# Single mutations in a three-helix minibinder against a DUF302 domain-containing protein

## Target, site and starting design

The target was a DUF302 domain-containing protein from Azonexaceae; the name marks a domain of unknown function. The sequence used may be one domain of a longer protein.

Target sequence: MVEAGDFRSTHEALVEAVEAEGLIVGAVIPFGRMLDRTAGALEAEMNPLVEAEIVQFCSAGLAWQMVVEDPGQIAFCPLSVAIYVTAAEPGRVTMVYRSTGGATPARIKAEALLFRLVERAAELARLRW

The site brought together both ends of the target chain. Met1 to Asp6 formed a loop at one end, and Leu127, Arg128 and Trp129 formed another at the other end. Arg8, Ser9 and Arg126 lay in helices next to these loops, and Pro90 and Gly91 added a small loop at the edge. The surface was therefore mixed: Val2, Ala4, Leu127 and Trp129 offered greasy contacts, Arg8, Arg126 and Arg128 carried positive charge, and Glu3 and Asp6 carried negative charge.

No binding was measured for this account: the structures and the effects of every mutation are computed predictions.

The binder was a minibinder of 82 residues.

Starting sequence: SEAARKAAEDAKLAAEFRKLMELGIQYHRQKGKDLSKAELAGKRAKFNRIKKQFDASSPSVQQQAKPLFDELDEILKELEAR

Predicted starting complex, target first:
């Protein structure tokens, strides 16, 4: 299996994967730029994240199921996937998400959705230049 | 047989490398001159990461795709020299 994704192609692929599931990206949080803006004020000399974004999206059906099962499960909403590149490995793009685990049917469905999105985005990004 | 399975796996991997290189060649011939220096450096890094995997593959895989790697490398060099 060839690992060929880069940050731009991975972002585009993730958005495409989200839209293919019938969802809409609600927000893209430019986390890397947010950290850079605070570096001077915090006297930080090194931001380990060369590129970083948090892509948020919502599934109304999953959100409804989550809250019906247990109102505290609102903490998992909205779902998100982070994409980042580190200074230590500038050629490696990583996608990561908060696991929703398997404690309830809605958590299992959300976990499966997050896994499918990351797998699909990785596949799509390999073919993008 | 084990030999047939290995050959099929090598053929799949070689096809994947060739497709990536063909797409990269097409992309950079069409749009490469519109890339910023930072964007072009990202494409070079992507090429280098794929090349590292290719160089670690079997001689059979390398024989099937090397000319395309050479072609894309030349295109990138020309763009980088601008």
């Amino acid at each position: 299996m060839v690992e060929a994704g880069d940050f731009r192609s991975t972002h585009e692929a993730l958005v495409e994967a989200v839209e293919a599931e019938g969802l809409i990206v609600g927000a893209v949080i430019p986390f890397g730029r947010m950290l850079d803006r605070t570096a001077g004020a915090l006297e930080a000399e090194m931001n380990p994240l060369v590129e970083a974004e948090i892509v948020q999206f919502c599934s109304a059906g999953l959100a409804w199921q989550m809250v019906v099962e247990d109102p505290g499960q609102i903490a998992f909403c909205p779902l998100s996937v982070a994409i980042y590149v580190t200074a230590a490995e500038p050629g490696r793009v990583t996608m990561v998400y908060r696991s929703t685990g398997g404690a309830t049917p809605a958590r299992i469905k959300a976990e499966a959705l997050l896994f499918r999105l990351v797998e699909r985005a990785a596949e799509l990004a390999r073919l993008r230049w | 047989s084990e030999a047939a399975r290995k050959a099929a796996e090598d053929a799949k991997l070689a096809a994947e490398f060739r497709k990536l290189m063909e797409l990269g060649i097409q992309y950079h011939r069409q749009k490469g001159k519109d890339l910023s220096k930072a964007e072009l450096a990202g494409k070079r890094a992507k090429f280098n990461r794929i090349k590292k995997q290719f160089d670690a593959s079997s001689p059979s895989v390398q024989q099937q795709a090397k000319p395309l790697f050479d072609e894309l490398d030349e295109i990138l060099k020309e763009l980088e020299a601008r």

Its helices 1 and 2 made nearly all the modelled contacts, and Leu72 on helix 3 added one to target Trp129. Each mutant below is compared with the parent sequence, meaning the best design up to that point.

## Lys46→Ile

The mutation Lys46→Ile, on helix 2, gave a mutant expected to be a weaker binder than the parent sequence, which was kept. Lys46 had formed a salt bridge with target Asp6, hydrogen-bonded to the backbone of Ala4 and Arg128, and rested against Ala4 and Trp129. Ile46 still touched Ala4, Asp6 and Trp129, but an uncharged, nonpolar side chain could replace neither the salt bridge nor the hydrogen bonds, which probably explains the loss. Binder Gln53 also lost its contacts with Glu3.

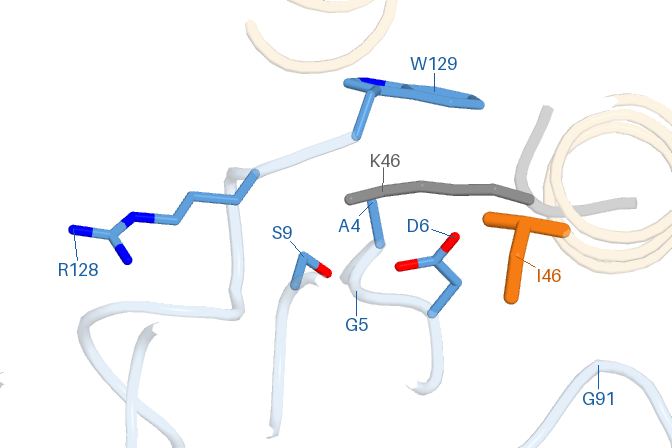
Close-up of Lys46→Ile, with the old side chain in gray, the new one in orange and target residues, including Ala4, Asp6, Arg128 and Trp129, in blue. Dashes in these pictures mark polar contacts in a single prediction; the description keeps to bonds found in a majority of the models.

## Gly42→Glu

For Gly42→Glu, also on helix 2, the predicted effect was positive, and the mutant became the new parent sequence. Gly42 has no side chain and had made no steady contact with the target. Glu42 formed a salt bridge with target Arg8. Pairing a negative charge with a previously unanswered positive one is the likely source of the gain, which came even though binder Arg49 lost its contact with Gly91.

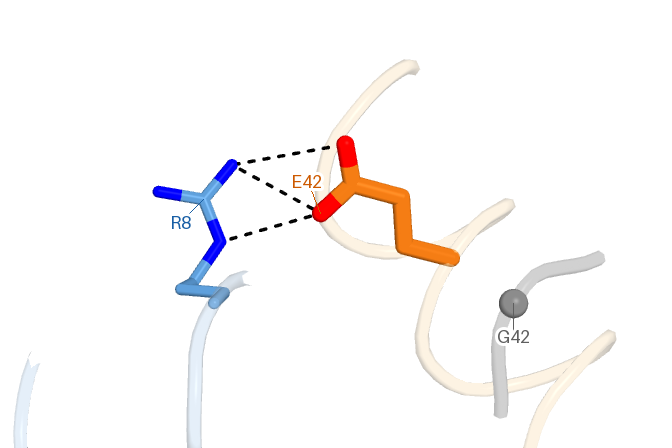
Close-up of Gly42→Glu beside target Arg8.

## Ile50→Phe

Ile50→Phe was expected to make a much weaker binder, and the parent sequence stood. Ile50, on helix 2, had sat against target Ala4 and Trp129. With Phe50 the model no longer settled on a reliable binding arrangement, so no contacts can be read from it. The aromatic ring is larger than the isoleucine side chain and was perhaps too bulky for this spot.

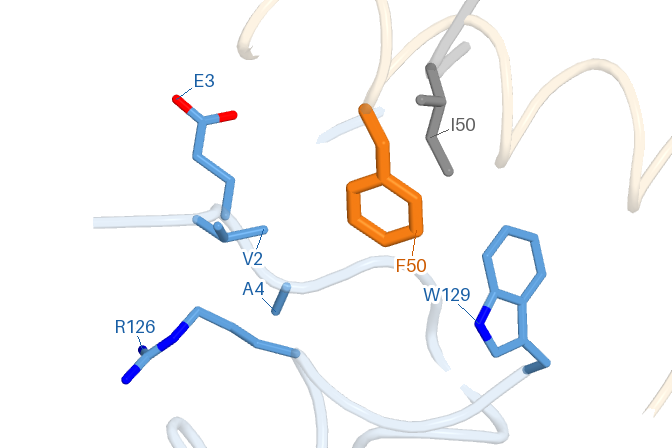
Close-up of Ile50→Phe near target Val2, Glu3, Ala4, Arg126 and Trp129.

## Phe47→Tyr

The mutation Phe47→Tyr left predicted binding essentially unchanged, and it was not carried forward. Phe47, on helix 2, lay against target Trp129, and Tyr47 did the same. The two side chains share an aromatic ring, which may be what matters here; the added hydroxyl made no new contact with the target.

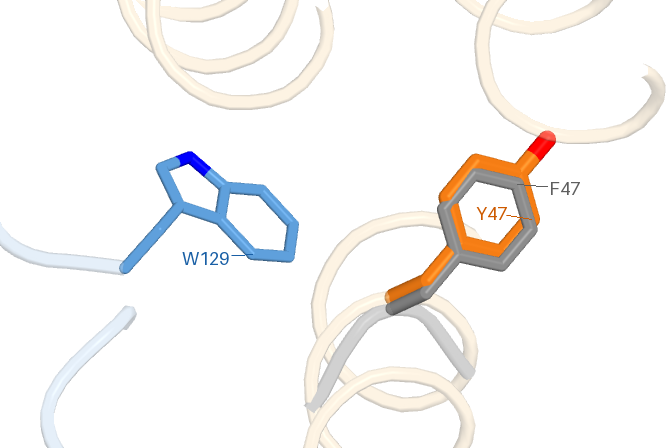
Close-up of Phe47→Tyr beside target Trp129.

## Glu16→Asn

With Glu16→Asn, on helix 1, the predicted effect was strongly negative, and the parent sequence was retained. Glu16 had hydrogen-bonded to the backbone of target Val2 and rested against the same residue. The mutant gave no dependable modelled pose. Asparagine is polar but shorter and uncharged, so it may not have been able to stand in for glutamate.

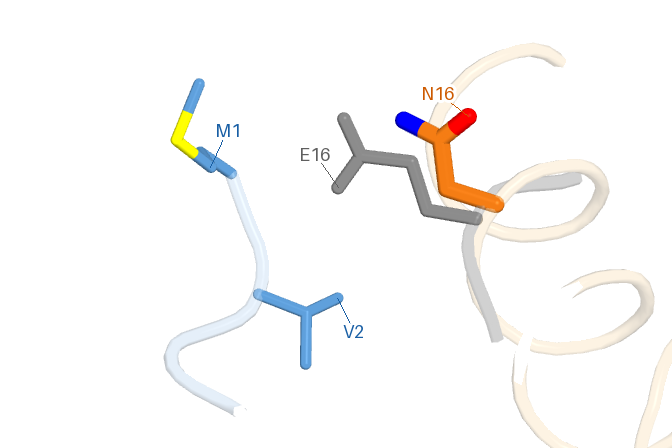
Close-up of Glu16→Asn, with the mutant laid onto the parent's pose, near target Met1 and Val2.

## Glu16→Ile

Glu16→Ile, at the same position, was likewise expected to be a far weaker binder and was set aside. This time the contact with target Val2 survived, but the hydrogen bond to its backbone did not. Isoleucine's side chain cannot form hydrogen bonds, so greasy contact alone was apparently not enough at this position.

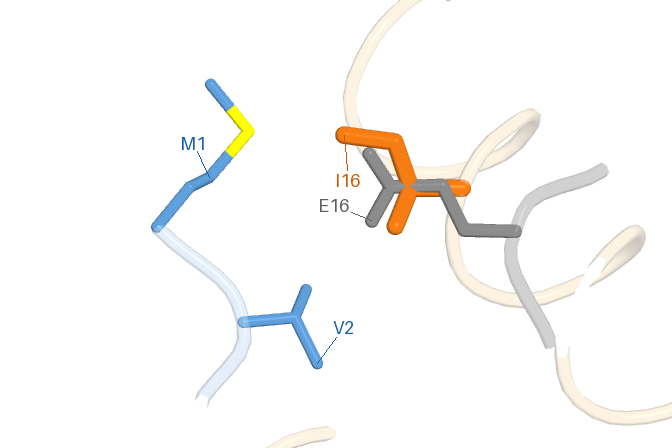
Close-up of Glu16→Ile near target Met1 and Val2.

## Ile50→Leu

Ile50→Leu made no real difference to the predicted strength of binding, and the parent sequence was kept. Leu50 held the same contacts with target Ala4 and Trp129, as might be expected from a side chain of equal size and similar greasiness. Nearby, Lys46 lost its contact with Ala4 and Arg49 lost its hydrogen bond to the backbone of Gly5, yet the overall prediction barely moved.

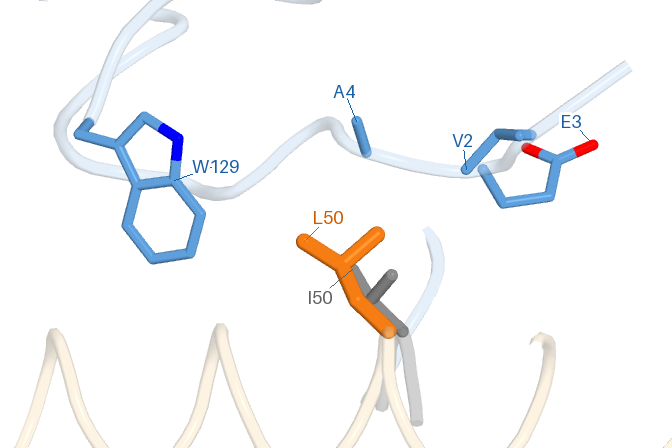
Close-up of Ile50→Leu near target Val2, Glu3, Ala4 and Trp129.

## Lys46→Tyr

The modelled interaction became much weaker with Lys46→Tyr, so the mutant was not adopted. In the parent sequence, Lys46 still bridged to target Asp6 and hydrogen-bonded to the backbone of Ala4 and Arg128. Tyr46 produced no trustworthy pose. Tyrosine can hydrogen-bond and offers an aromatic ring, but it has no positive charge to set against Asp6, a probable part of the loss.

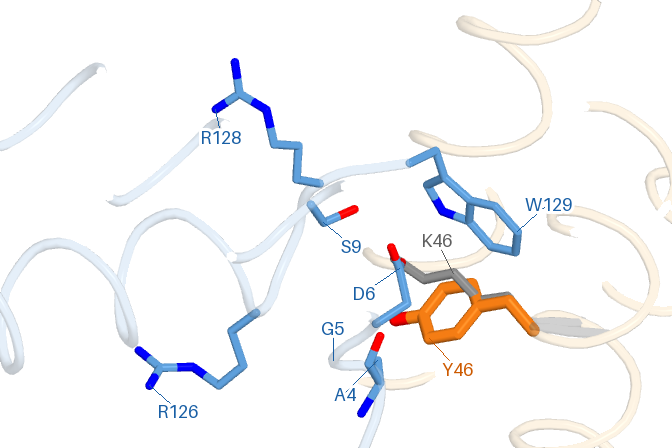
Close-up of Lys46→Tyr, with the mutant laid onto the parent's pose, near target residues including Ala4, Asp6, Arg128 and Trp129.

## Gln53→Glu

Gln53→Glu, on helix 2, was expected to be a much weaker binder, and the parent sequence stayed in place. Gln53 had hydrogen-bonded to the backbone of target Glu3 and lain against that residue. The mutant's binding pose could not be modelled reliably. The two side chains are nearly the same size, but the new one is negatively charged, so repulsion from Glu3 is a plausible cause.

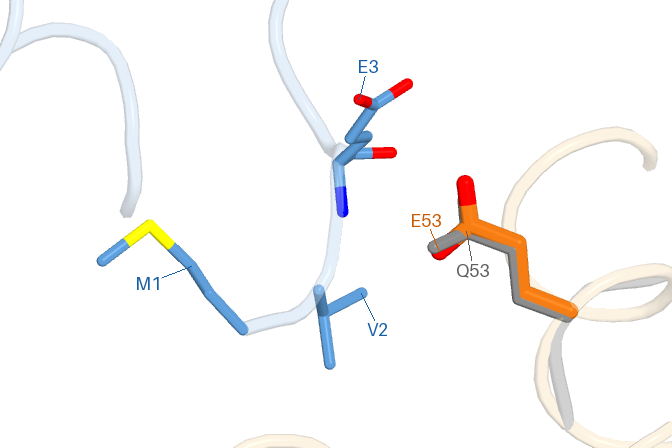
Close-up of Gln53→Glu, with the mutant laid onto the parent's pose, near target Met1, Val2 and Glu3.

## Leu23→Ala

Leu23→Ala, on helix 1, was expected to be a stronger binder and was carried forward as the new parent sequence. Leu23 had sat against target Leu127, whereas Ala23 made only slight contact with Leu127 and Trp129. Elsewhere, binder Lys19 gained contact with Leu127, and Lys46 gained contact with Asp6. The smaller side chain may have let its neighbors settle closer to the target, although the contacts do not prove it.

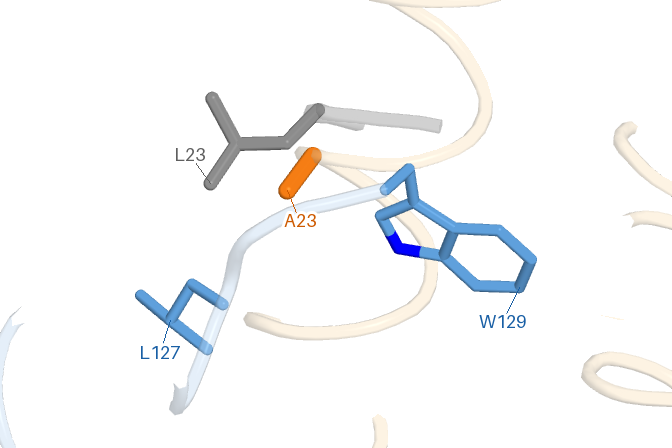
Close-up of Leu23→Ala near target Leu127 and Trp129.

## Lys46→Arg

The predicted effect of Lys46→Arg was strongly negative, and the parent sequence was kept. Arg46 retained the positive charge, the hydrogen bonds to the backbone of target Ala4 and Arg128, and contact with Asp6 and Trp129. It lost the salt bridge with Asp6, however, and binder Phe47 lost its contact with Trp129. Arginine is bulkier than lysine and may have fitted less well, but the contacts do not show why this mutant fared worse than Lys46→Ile.

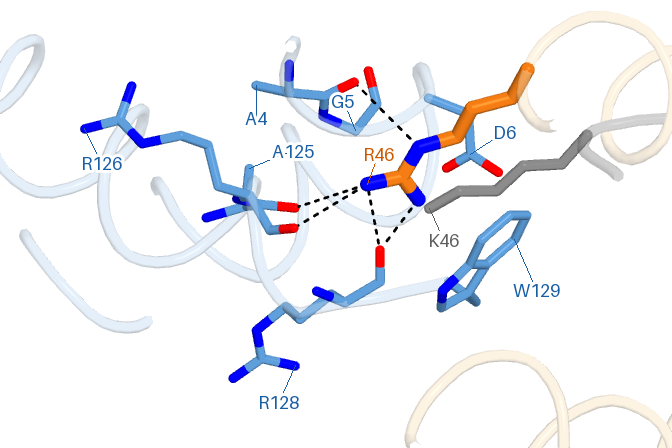
Close-up of Lys46→Arg near target residues including Ala4, Asp6, Arg128 and Trp129.

## Ile50→Tyr

Ile50→Tyr was expected to bind far more weakly, and it was not carried forward. Tyr50 kept the contacts with target Ala4 and Trp129 and even gained a hydrogen bond to the backbone of Gly5. Around it, though, binder Leu20 lost contact with Val2, Ala4 and Leu127 while gaining Trp129, and Leu13 newly touched Met1. As with Phe50, the larger ring may have disturbed the surrounding fit.

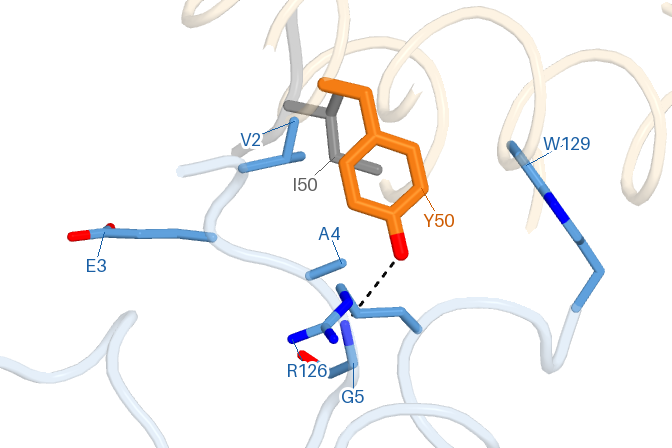
Close-up of Ile50→Tyr near target residues including Ala4, Gly5 and Trp129.

## Phe17→Leu

With Phe17→Leu, on helix 1, the modelled interaction became much weaker, and the parent sequence remained. Both side chains touched target Val2, but leucine is smaller and lacks the aromatic ring, so it probably covered less of the surface. Binder Leu20 moved its contact from Val2 to Trp129, and Lys46 lost its contact with Asp6. These shifts alone hardly account for so large a predicted drop.

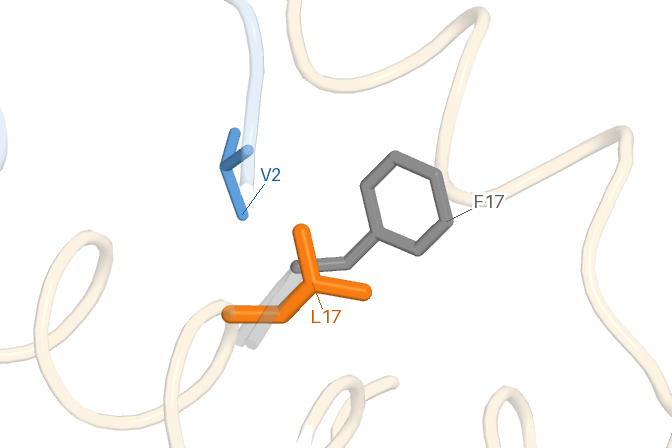
Close-up of Phe17→Leu beside target Val2.

## Lys19→Glu

Lys19→Glu, on helix 1, had a positive predicted effect, and the mutant became the parent sequence. Lys19 had lain against target Leu127. Glu19 kept that contact and added a salt bridge with Arg126. Reversing the charge placed a negative group opposite a positive one, the likely reason for the improvement.

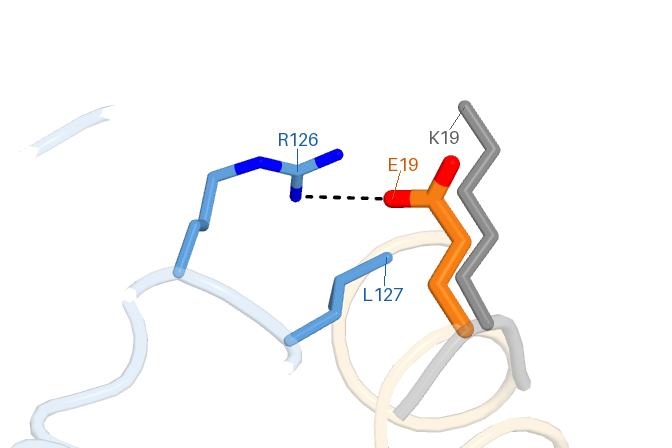
Close-up of Lys19→Glu near target Arg126 and Leu127.

## Glu39→Met

Glu39→Met, on helix 2, was predicted to bind about as well as the parent sequence, which was kept. Glu39 had made only marginal contact with target Arg8, while Met39 rested against it more fully. The extra contact may have been offset by giving up a negative charge near a positive residue.

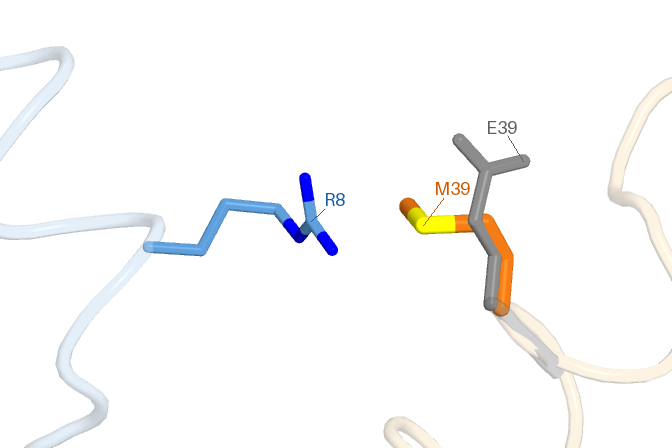
Close-up of Glu39→Met beside target Arg8.

## Ala23→Pro

Ala23→Pro was expected to be a weaker binder, and it was not adopted. Ala23 had been in contact with target Leu127; Pro23 made only glancing contact with Leu127 and Trp129. Binder Glu19 and Leu20 also lost their contacts with Leu127, and Lys46 lost its hydrogen bond to the backbone of Ala4. Proline fits poorly inside a helix, so a disturbed helix 1 is a reasonable inference.

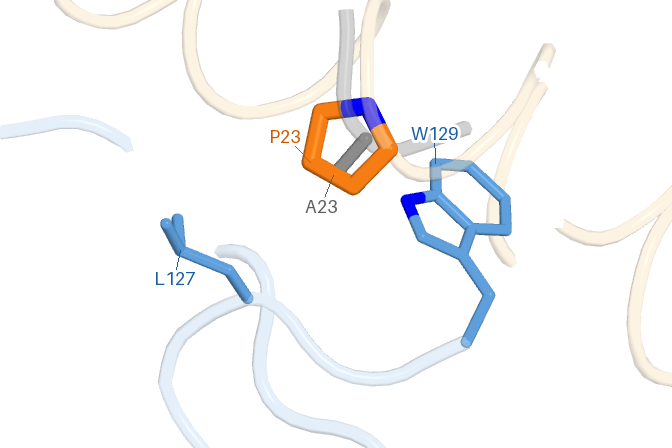
Close-up of Ala23→Pro near target Leu127 and Trp129.

## The best design

The best design carried Gly42→Glu/Leu23→Ala/Lys19→Glu and was expected to be a far stronger binder than the starting design.

Final sequence: SEAARKAAEDAKLAAEFRELMEAGIQYHRQKGKDLSKAELAEKRAKFNRIKKQFDASSPSVQQQAKPLFDELDEILKELEAR

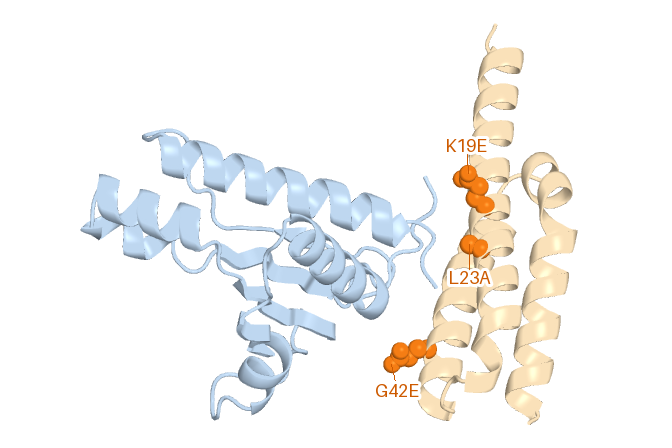
The whole final complex, with the target in pale blue, the binder in pale orange and the side chains that differ from the start shown as orange spheres.

## What this target wants from a binder

The predictions favored a binder that matched the charges around the site while keeping a close fit to its greasy center. Negative side chains suited the target's arginines: Glu42 paired with Arg8, and Glu19 with Arg126. At position 39, by contrast, swapping glutamate for methionine near Arg8 changed little.

Position 46 favored lysine, which combined a salt bridge to Asp6 with hydrogen bonds to the target backbone. Isoleucine, tyrosine and arginine were all predicted to be worse, so positive charge alone did not suffice. Position 16 favored glutamate over asparagine or isoleucine, and position 53 favored neutral glutamine over glutamate beside Glu3.

Among the greasy positions, 50 accepted isoleucine or leucine against Ala4 and Trp129 but not the larger phenylalanine or tyrosine. Position 47 tolerated either aromatic residue tested against Trp129, and position 17 favored phenylalanine over leucine against Val2. Position 23 favored small alanine over both leucine and proline.

Leu20, Met21, Tyr27, His28, Lys43, Arg49 and Leu72 also contacted the target in the final model, but they were never varied, so their importance remains open. The predictions advise against bulky rings at position 50, negative charge beside Glu3, and proline within helix 1 at position 23.